# Fitting a minibinder to the ribosomal silencing factor RsfS

The binder covered a largely hydrophobic surface of bacterial RsfS, where β-strands lay between a helical stretch and loops bearing acidic side chains.

Target sequence: MIKKKPSLRQDTLPALEKPRTAVLAALEKKAQDVTLLDVHAISSFADHFLICTGRSDRQVQSIADGIVETLKREGHAPLGLEGYADGKWILIDCDDLIVHVFHEPVRAFYNLEKLWYAAPRVDLSPWEEESKRHPGP

Starting minibinder, 65 residues: MKPNFTPDDRARIILFISYLSNKYPDVSVEEIREFARENLGKIDPSASREEQAAEIFRIFEEYLQ

Co-folded model of the target and the binder:
């Protein structure tokens, strides 16, 4: 029996389990423009930035709540959270992952993707397809 | 500031890097990151985001002179 070549499909690596959990939680809360940046080579304080968008300050808070609750449930309780009350830019410090939940106009203004342009983007297609098969409420 | 970031310090330094990079796009992120880290302790953490942003801009303008 000939051993199969490794698949081109990307399996979830252990270093990606926490980011994957956060991405899936954001998608469940209907976050828009979800982007995961690999910043380990250019940052001294984190491995990944998750950037996503809510259409209102209340949805921004709801997305953040969903991410925090899911990470806690899976053993990755965040270390801190900043900016919650205004719902314009919430930062969730998850140690090696920093989550940014923006109100749409604030994301455009700061444009973190441009600021961190040297960082590779993680392909989220497998996780986006997984989210479609198990849609949230 | 001590070498290790606390959760509050990590959020504030990310905000300062973002504010400075947005206003001074021609300064490297590496230089801005180092400046923000070295000057984090000069800015009152209990002040509003807007007040902290104004103060880091003021200090950075002096640094650039």
């Amino acid at each position: 029996m000939i051993k199969k070549k490794p698949s081109l499909r990307q399996d979830t690596l252990p270093a990606l389990e926490k980011p994957r959990t956060a991405v899936l939680a954001a998608l469940e809360k209907k976050a828009q423009d979800v982007t995961l940046l690999d910043v380990h080579a250019i940052s001294s304080f984190a491995d990944h930035f998750l950037i996503c968008t809510g259409r209102s300050d209340r949805q921004v808070q709801s997305i953040a709540d969903g991410i925090v609750e899911t990470l806690k449930r899976e053993g990755h309780a965040p270390l801190g959270l900043e900016g919650y009350a205004d719902g314009k830019w919430i930062l969730i410090d998850c140690d090696d992952l920093i989550v940014h939940v923006f109100h749409e106009p604030v994301r455009a203004f700061y444009n973190l993707e441009k600021l961190w342009y040297a960082a590779p983007r993680v392909d989220l297609s497998p996780w986006e397809e997984e989210s479609k098969r198990h849609p949230g409420p | 500031m001590k070498p290790n970031f606390t959760p509050d310090d990590r959020a504030r330094i990310i905000l300062f890097i973002s504010y400075l990079s947005n206003k001074y796009p021609d300064v490297s992120v590496e230089e801005i990151r180092e400046f923000a880290r070295e000057n984090l302790g000069k800015i009152d953490p209990s002040a509003s985001r807007e007040e902290q942003a104004a103060e880091i801009f003021r200090i950075f303008e002096e640094y650039l002179q």

All structures and changes in binding described here were computed, and none was measured.

The binder's first helix lay across target Phe45, Trp89, Leu91 and Tyr110, while its second helix reached target Ile42 and Leu115. The starting design served as the current lead until a variant improved on it.

## p.Ile14Met + p.Asn22Leu

In helix 1, Ile14 rested on target Phe45, Leu91 and Ile98, while Asn22 touched target Phe109 and Tyr110, hydrogen-bonding to the former's backbone. This variant was predicted to bind far more weakly than the current lead. No reliable pose emerged, so neither substitution could be singled out.

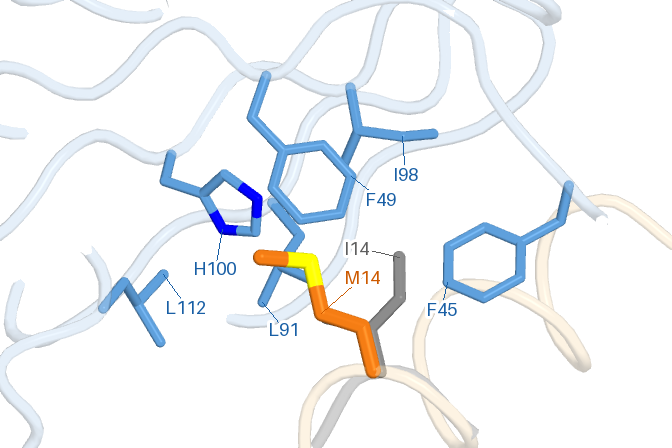
p.Ile14Met overlaid on the earlier pose near target Phe45, Leu91 and Ile98, with the old side chain gray, the new orange and target residues blue. Dashes in these pictures mark polar contacts in a single prediction; some don't hold up in repeat predictions, and the text doesn't count them.

## p.Val29Ile

Val29, in helix 2, leaned on target Leu115. With isoleucine there, affinity was expected to hold about steady. The larger side chain only grazed Leu115, apparently adding nothing, and valine was kept.

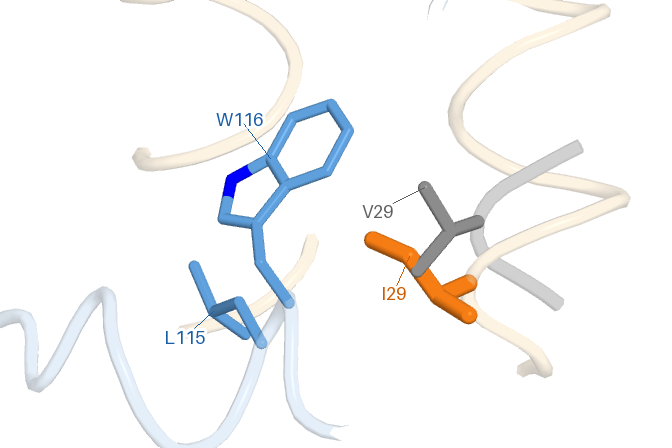
p.Val29Ile beside target Leu115 and Trp116.

## p.Phe5Met + p.Ile14Leu + p.Leu15Val

Phe5, in the N-terminal loop, shared target Phe45 with Ile14, and Leu15 of helix 1 covered target Trp89 and Leu91. Against the current lead, predicted binding was worse. Leu14 and Val15 still met the target's strands, but Met5 found no stable partner, the pose shifted, and binder Asn22 lost its hydrogen bond. Hydrophobicity alone seemed insufficient to preserve the fit.

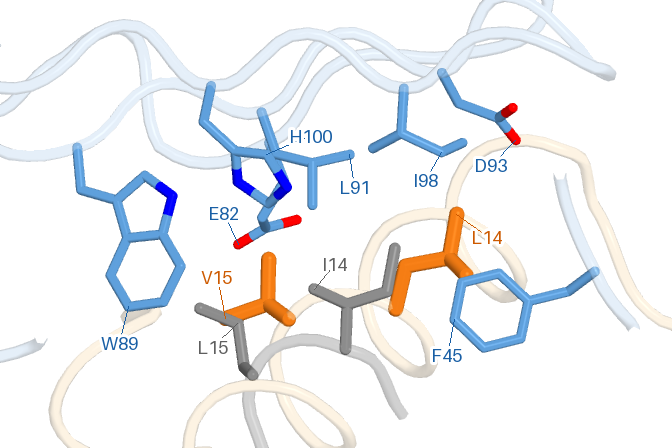
p.Ile14Leu + p.Leu15Val near target Phe45, Trp89 and Leu91.

## p.Arg10Asn + p.Val29Trp

Arg10, in helix 1, formed salt bridges with target Asp93 and Asp95, and Val29 touched target Leu115. The variant was modelled as binding more weakly than the current lead. It docked differently, with Asn10 hydrogen-bonded to target Asp86 and Trp29 on target Phe49, Leu91 and Ile98. Lost charge, added bulk or both may have moved it.

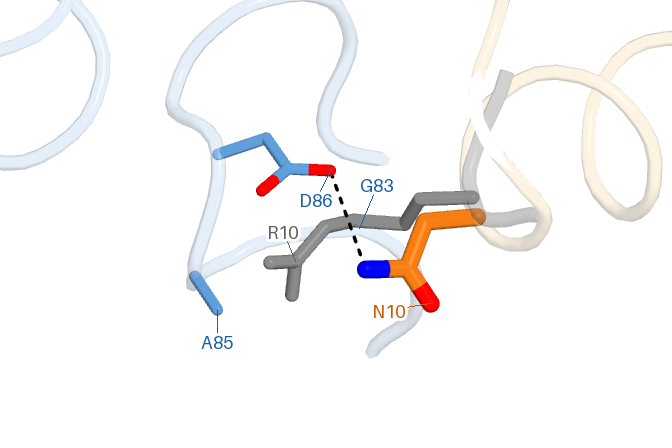
p.Arg10Asn near target Gly83 and Asp86, with the old binder laid onto the new pose.

## p.Leu15Phe

Leu15 lay against target Trp89 and Leu91. With phenylalanine in its place, affinity was expected to fall. The pose was uncertain, leaving crowding by the rigid ring only a possible explanation.

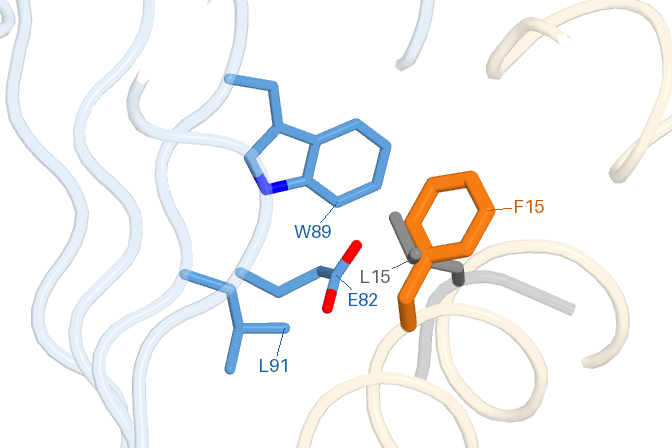
p.Leu15Phe beside target Glu82, Trp89 and Leu91.

## p.Pro7Asn + p.Ile14Phe + p.Leu15Ile

Pro7, at the start of helix 1, touched target Leu79, while Ile14 and Leu15 shared target Leu91. Predicted binding was far worse than the current lead's. No dependable pose showed why, though two central packing residues had changed shape together.

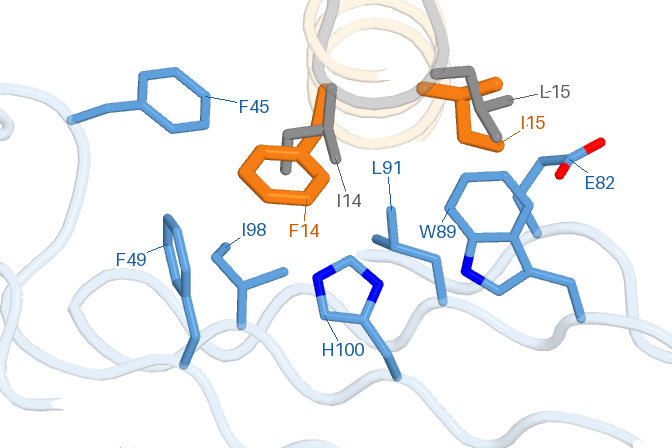
p.Ile14Phe + p.Leu15Ile near target Phe45, Trp89 and Leu91.

## p.Leu15Met + p.Ile17Thr + p.Arg49Ala

Leu15 contacted target Trp89 and Leu91, and nearby Ile17 met target Phe45. From helix 3, Arg49 paired with target Glu82 and hydrogen-bonded to the Trp89 backbone. The variant was computed to bind far more weakly than the current lead. It could not be placed reliably, and losses of both packing and charge were plausible causes.

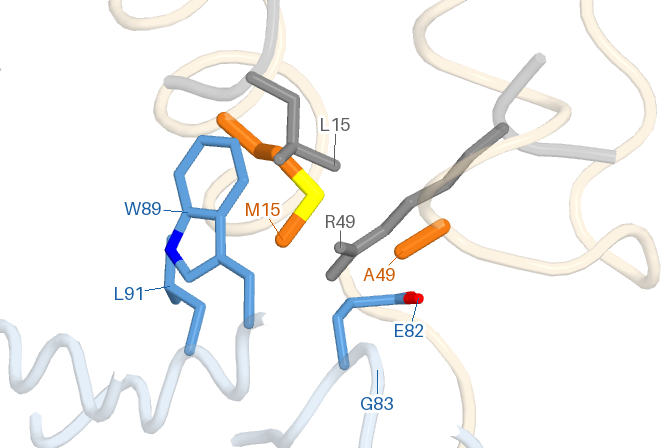
p.Leu15Met + p.Arg49Ala near target Glu82 and Trp89.

## p.Ala11Tyr + p.Ser18Met + p.Tyr19Ile

Along helix 1, Ala11 skimmed target Glu82 and Leu91, Ser18 met target Trp89, and Tyr19 met target Tyr110. With these substitutions, affinity was expected to fall sharply. The docking was too uncertain to reveal a cause.

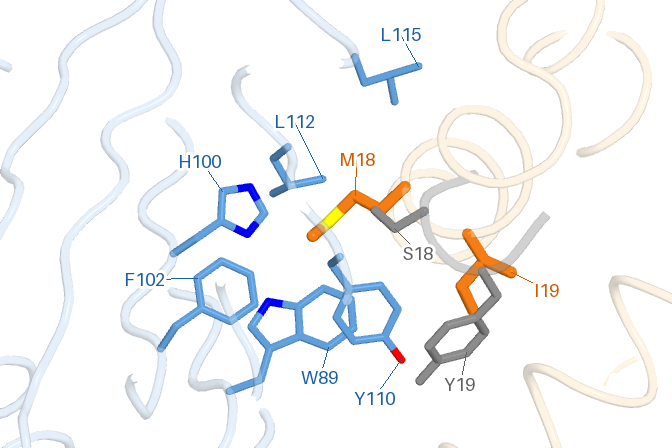
p.Ser18Met + p.Tyr19Ile near target Trp89 and Tyr110.

## p.Pro3Glu + p.Pro7Thr + p.Arg10Lys

Loop residue Pro3 had no lasting contact, Pro7 touched target Leu79, and Arg10 bridged target Asp93 and Asp95. Predicted binding was better, and this variant became the current lead.

Glu3 reached target Ser44. Thr7 lay along target Gly80 to Glu82 and hydrogen-bonded to Asp93, with which Lys10 kept a salt bridge. Binder Ile14 exchanged target Leu91 and Ile98 for Trp89 and Leu112. Offering one carboxylate both a hydroxyl and a positive charge probably helped, although no substitution was tested alone.

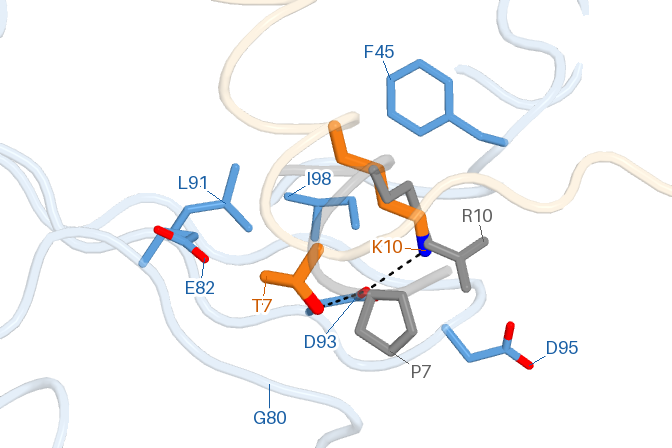
p.Arg10Lys + p.Pro7Thr near target Phe45, Gly80 and Asp93.

## p.Ala11Arg + p.Ser18Pro

Ala11 now rested on target Glu82, and Ser18 on target Tyr110. The variant was predicted to bind far more weakly than the current lead. No credible pose was found. Proline, which lacks a backbone amide hydrogen, may have disrupted helix 1.

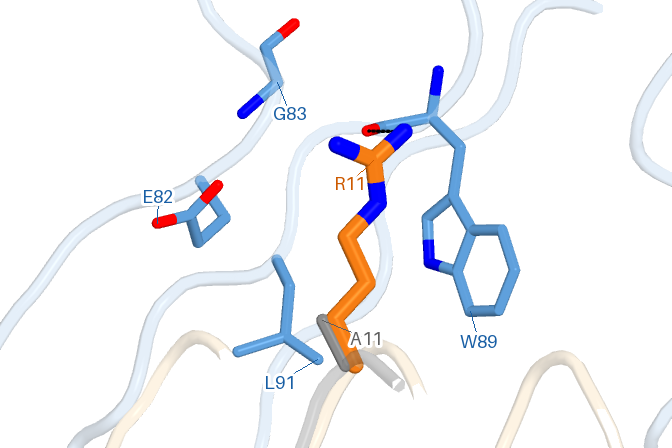
p.Ala11Arg near target Glu82 and Trp89.

## p.Lys10Tyr + p.Ile17Trp

Lys10 touched target Phe45 and paired with Asp93, while Ile17 brushed target Leu115 and Trp116. With both aromatics installed, affinity was expected to drop steeply. The pose was unresolved, but tyrosine could not supply the salt bridge, and tryptophan may have been too bulky.

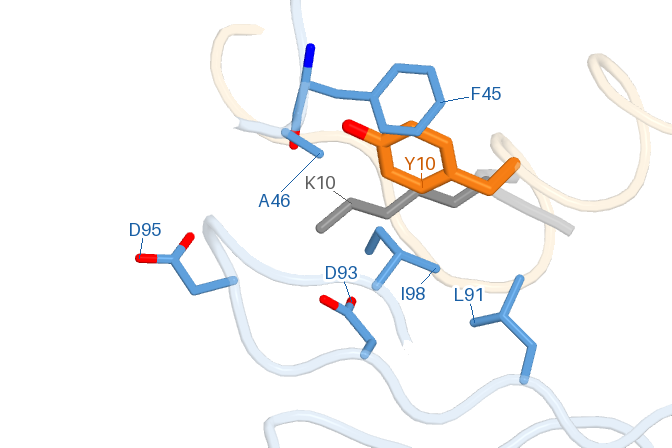
p.Lys10Tyr overlaid on the earlier pose near target Phe45 and Asp93.

## p.Thr7Ser + p.Leu15Ile + p.Ser18Asp

Thr7 hydrogen-bonded to target Asp93, Leu15 spanned target Trp89 and Tyr110, and Ser18 also touched Tyr110. Against the current lead, the prediction was far worse. Ser7 kept the bond but lost target Leu81 and Glu82, Ile15 lost Tyr110, and Asp18 sat against target Tyr110 and Leu115. Thinner packing and a charge in nonpolar surroundings may both have contributed.

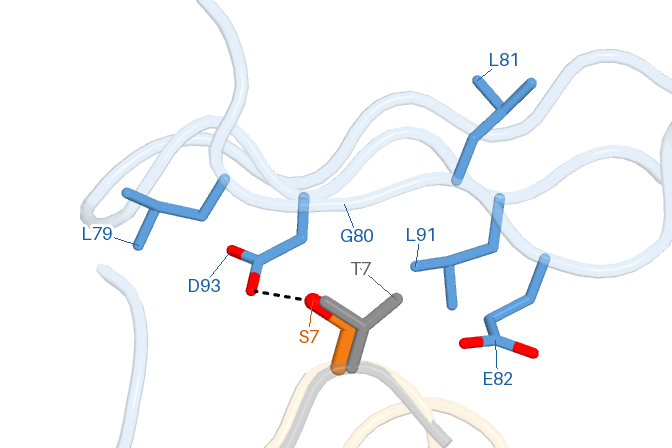
p.Thr7Ser beside target Gly80 and Asp93.

## p.Lys2Arg + p.Ala11Phe

Lys2, in the N-terminal loop, had no consistent partner, and Ala11 touched target Glu82. The variant was predicted to bind more tightly and became the current lead.

Arg2 hydrogen-bonded to the backbone of target Ser43 and Ala46, while Phe11 extended over target Glu82, Trp89 and Leu91. Either the loop attachment or the extra buried surface could explain the gain. The earlier loss with tyrosine at position 11 had involved other substitutions, so it had not ruled out an aromatic there.

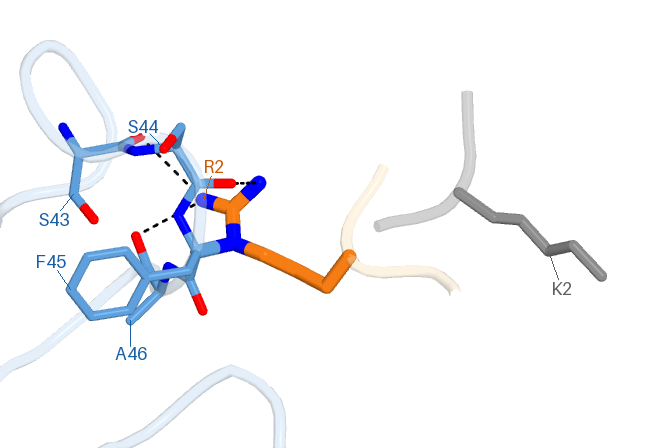
p.Lys2Arg beside target Ser43 to Ala46, with the old binder laid onto the new pose.

## p.Arg33His

Arg33, in helix 2, lay against target Ile42 and Trp116 and hydrogen-bonded to the Leu115 backbone. With histidine there, affinity was expected to fall. His33 instead touched target Ser43 and bonded to Ser44, probably lacking the reach to keep arginine's contacts.

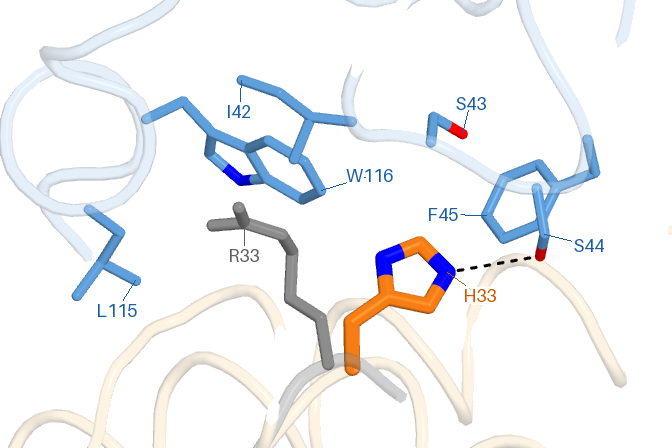
p.Arg33His near target Ser44, Leu115 and Trp116.

## p.Thr6Val + p.Ser21Arg + p.Arg33Gln

Loop residue Thr6 grazed target Asp93, and Ser21 of helix 1 grazed target Leu115, whose backbone Arg33 bonded. Predicted binding was far worse than the current lead's. Val6 made no stable contact, Arg21 leaned on Leu115, and Gln33 turned to the backbone of target Ile42 and Ser44. As with histidine, the new bonds apparently did not replace arginine's, though the other substitutions may have deepened the loss.

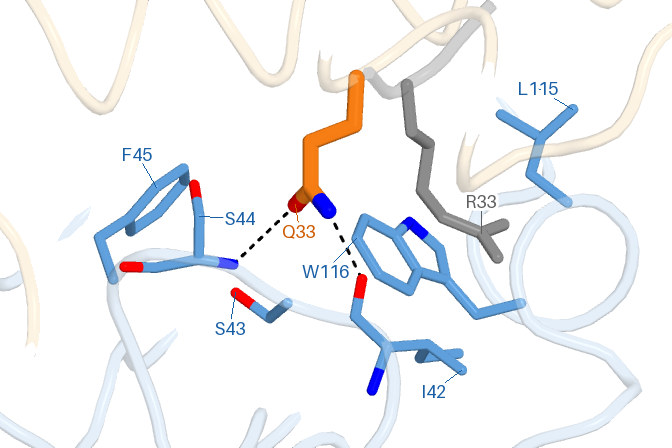
p.Arg33Gln near target Ile42, Ser44 and Leu115.

## p.Ile17Ala

Ile17 now pressed against target Leu115 and Trp116. The alanine variant was computed to bind more tightly and became the current lead.

Ala17 kept only Leu115, but its neighbours gained: Leu15 met target Trp89, Tyr19 met target Tyr110, and Ser18 hydrogen-bonded to the Tyr110 backbone. A small, helix-favoring residue probably let helix 1 settle more snugly.

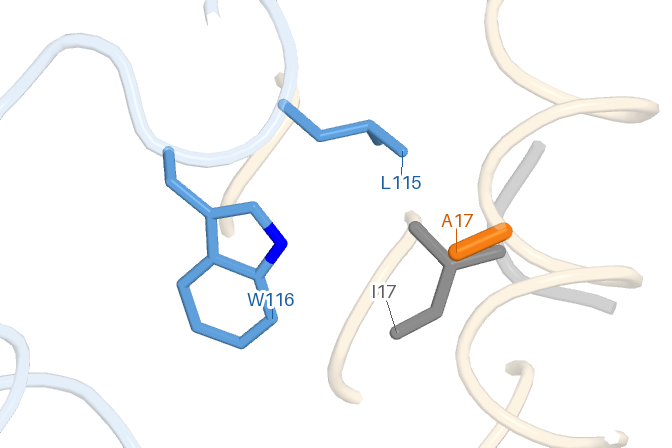
p.Ile17Ala beside target Leu115 and Trp116.

## p.Ile14Met + p.Leu15Phe + p.Ser18Ala

Ile14 nestled among target Phe45, Phe49, Trp89, His100 and Leu112. Leu15 covered target Trp89 and Tyr110, and Ser18 bonded to the latter's backbone. With all three replaced, affinity was expected to fall sharply. No trustworthy pose remained, but altered packing and the missing hydroxyl were possible causes.

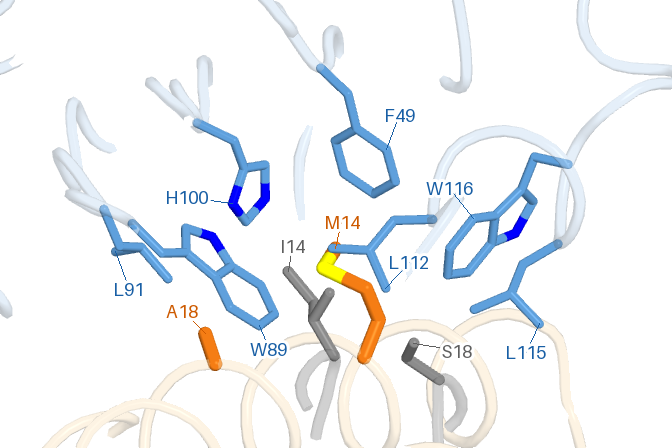
p.Ile14Met + p.Ser18Ala near target Phe49, Trp89 and Leu112.

## The resulting design and what RsfS favored

The best design carried p.Lys2Arg + p.Pro3Glu + p.Pro7Thr + p.Arg10Lys + p.Ala11Phe + p.Ile17Ala. It was predicted to bind far better than the starting design, with a confidently modelled interface.

Final sequence: MRENFTTDDKFRIILFASYLSNKYPDVSVEEIREFARENLGKIDPSASREEQAAEIFRIFEEYLQ

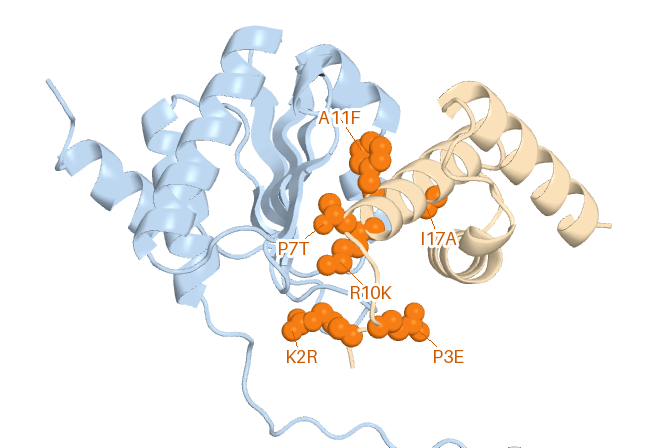
The final complex, with the target pale blue, the binder pale orange and the substituted side chains as orange spheres.

The predictions favored a hydrophobic center of binder Phe11, Ile14 and Leu15 around target Trp89, followed by small residues, Ala17 and Ser18, facing target Leu115 and Tyr110. Polar anchors surrounded it. Binder Thr7 and Lys10 held target Asp93, while Asn22 and the long Arg33 bonded to the backbone of target Phe109 and Leu115. Binder Arg2 and Glu3 engaged the target's Ser44 loop, where Arg2 paired with Asp47 in the final model.

The predictions disfavored phenylalanine at binder position 15 and histidine at 33, each tested alone. Every variant that replaced Ile14, Leu15 or Ser18, or removed the positive charge at position 10, also fared worse, although nearly all of that evidence came from combined substitutions.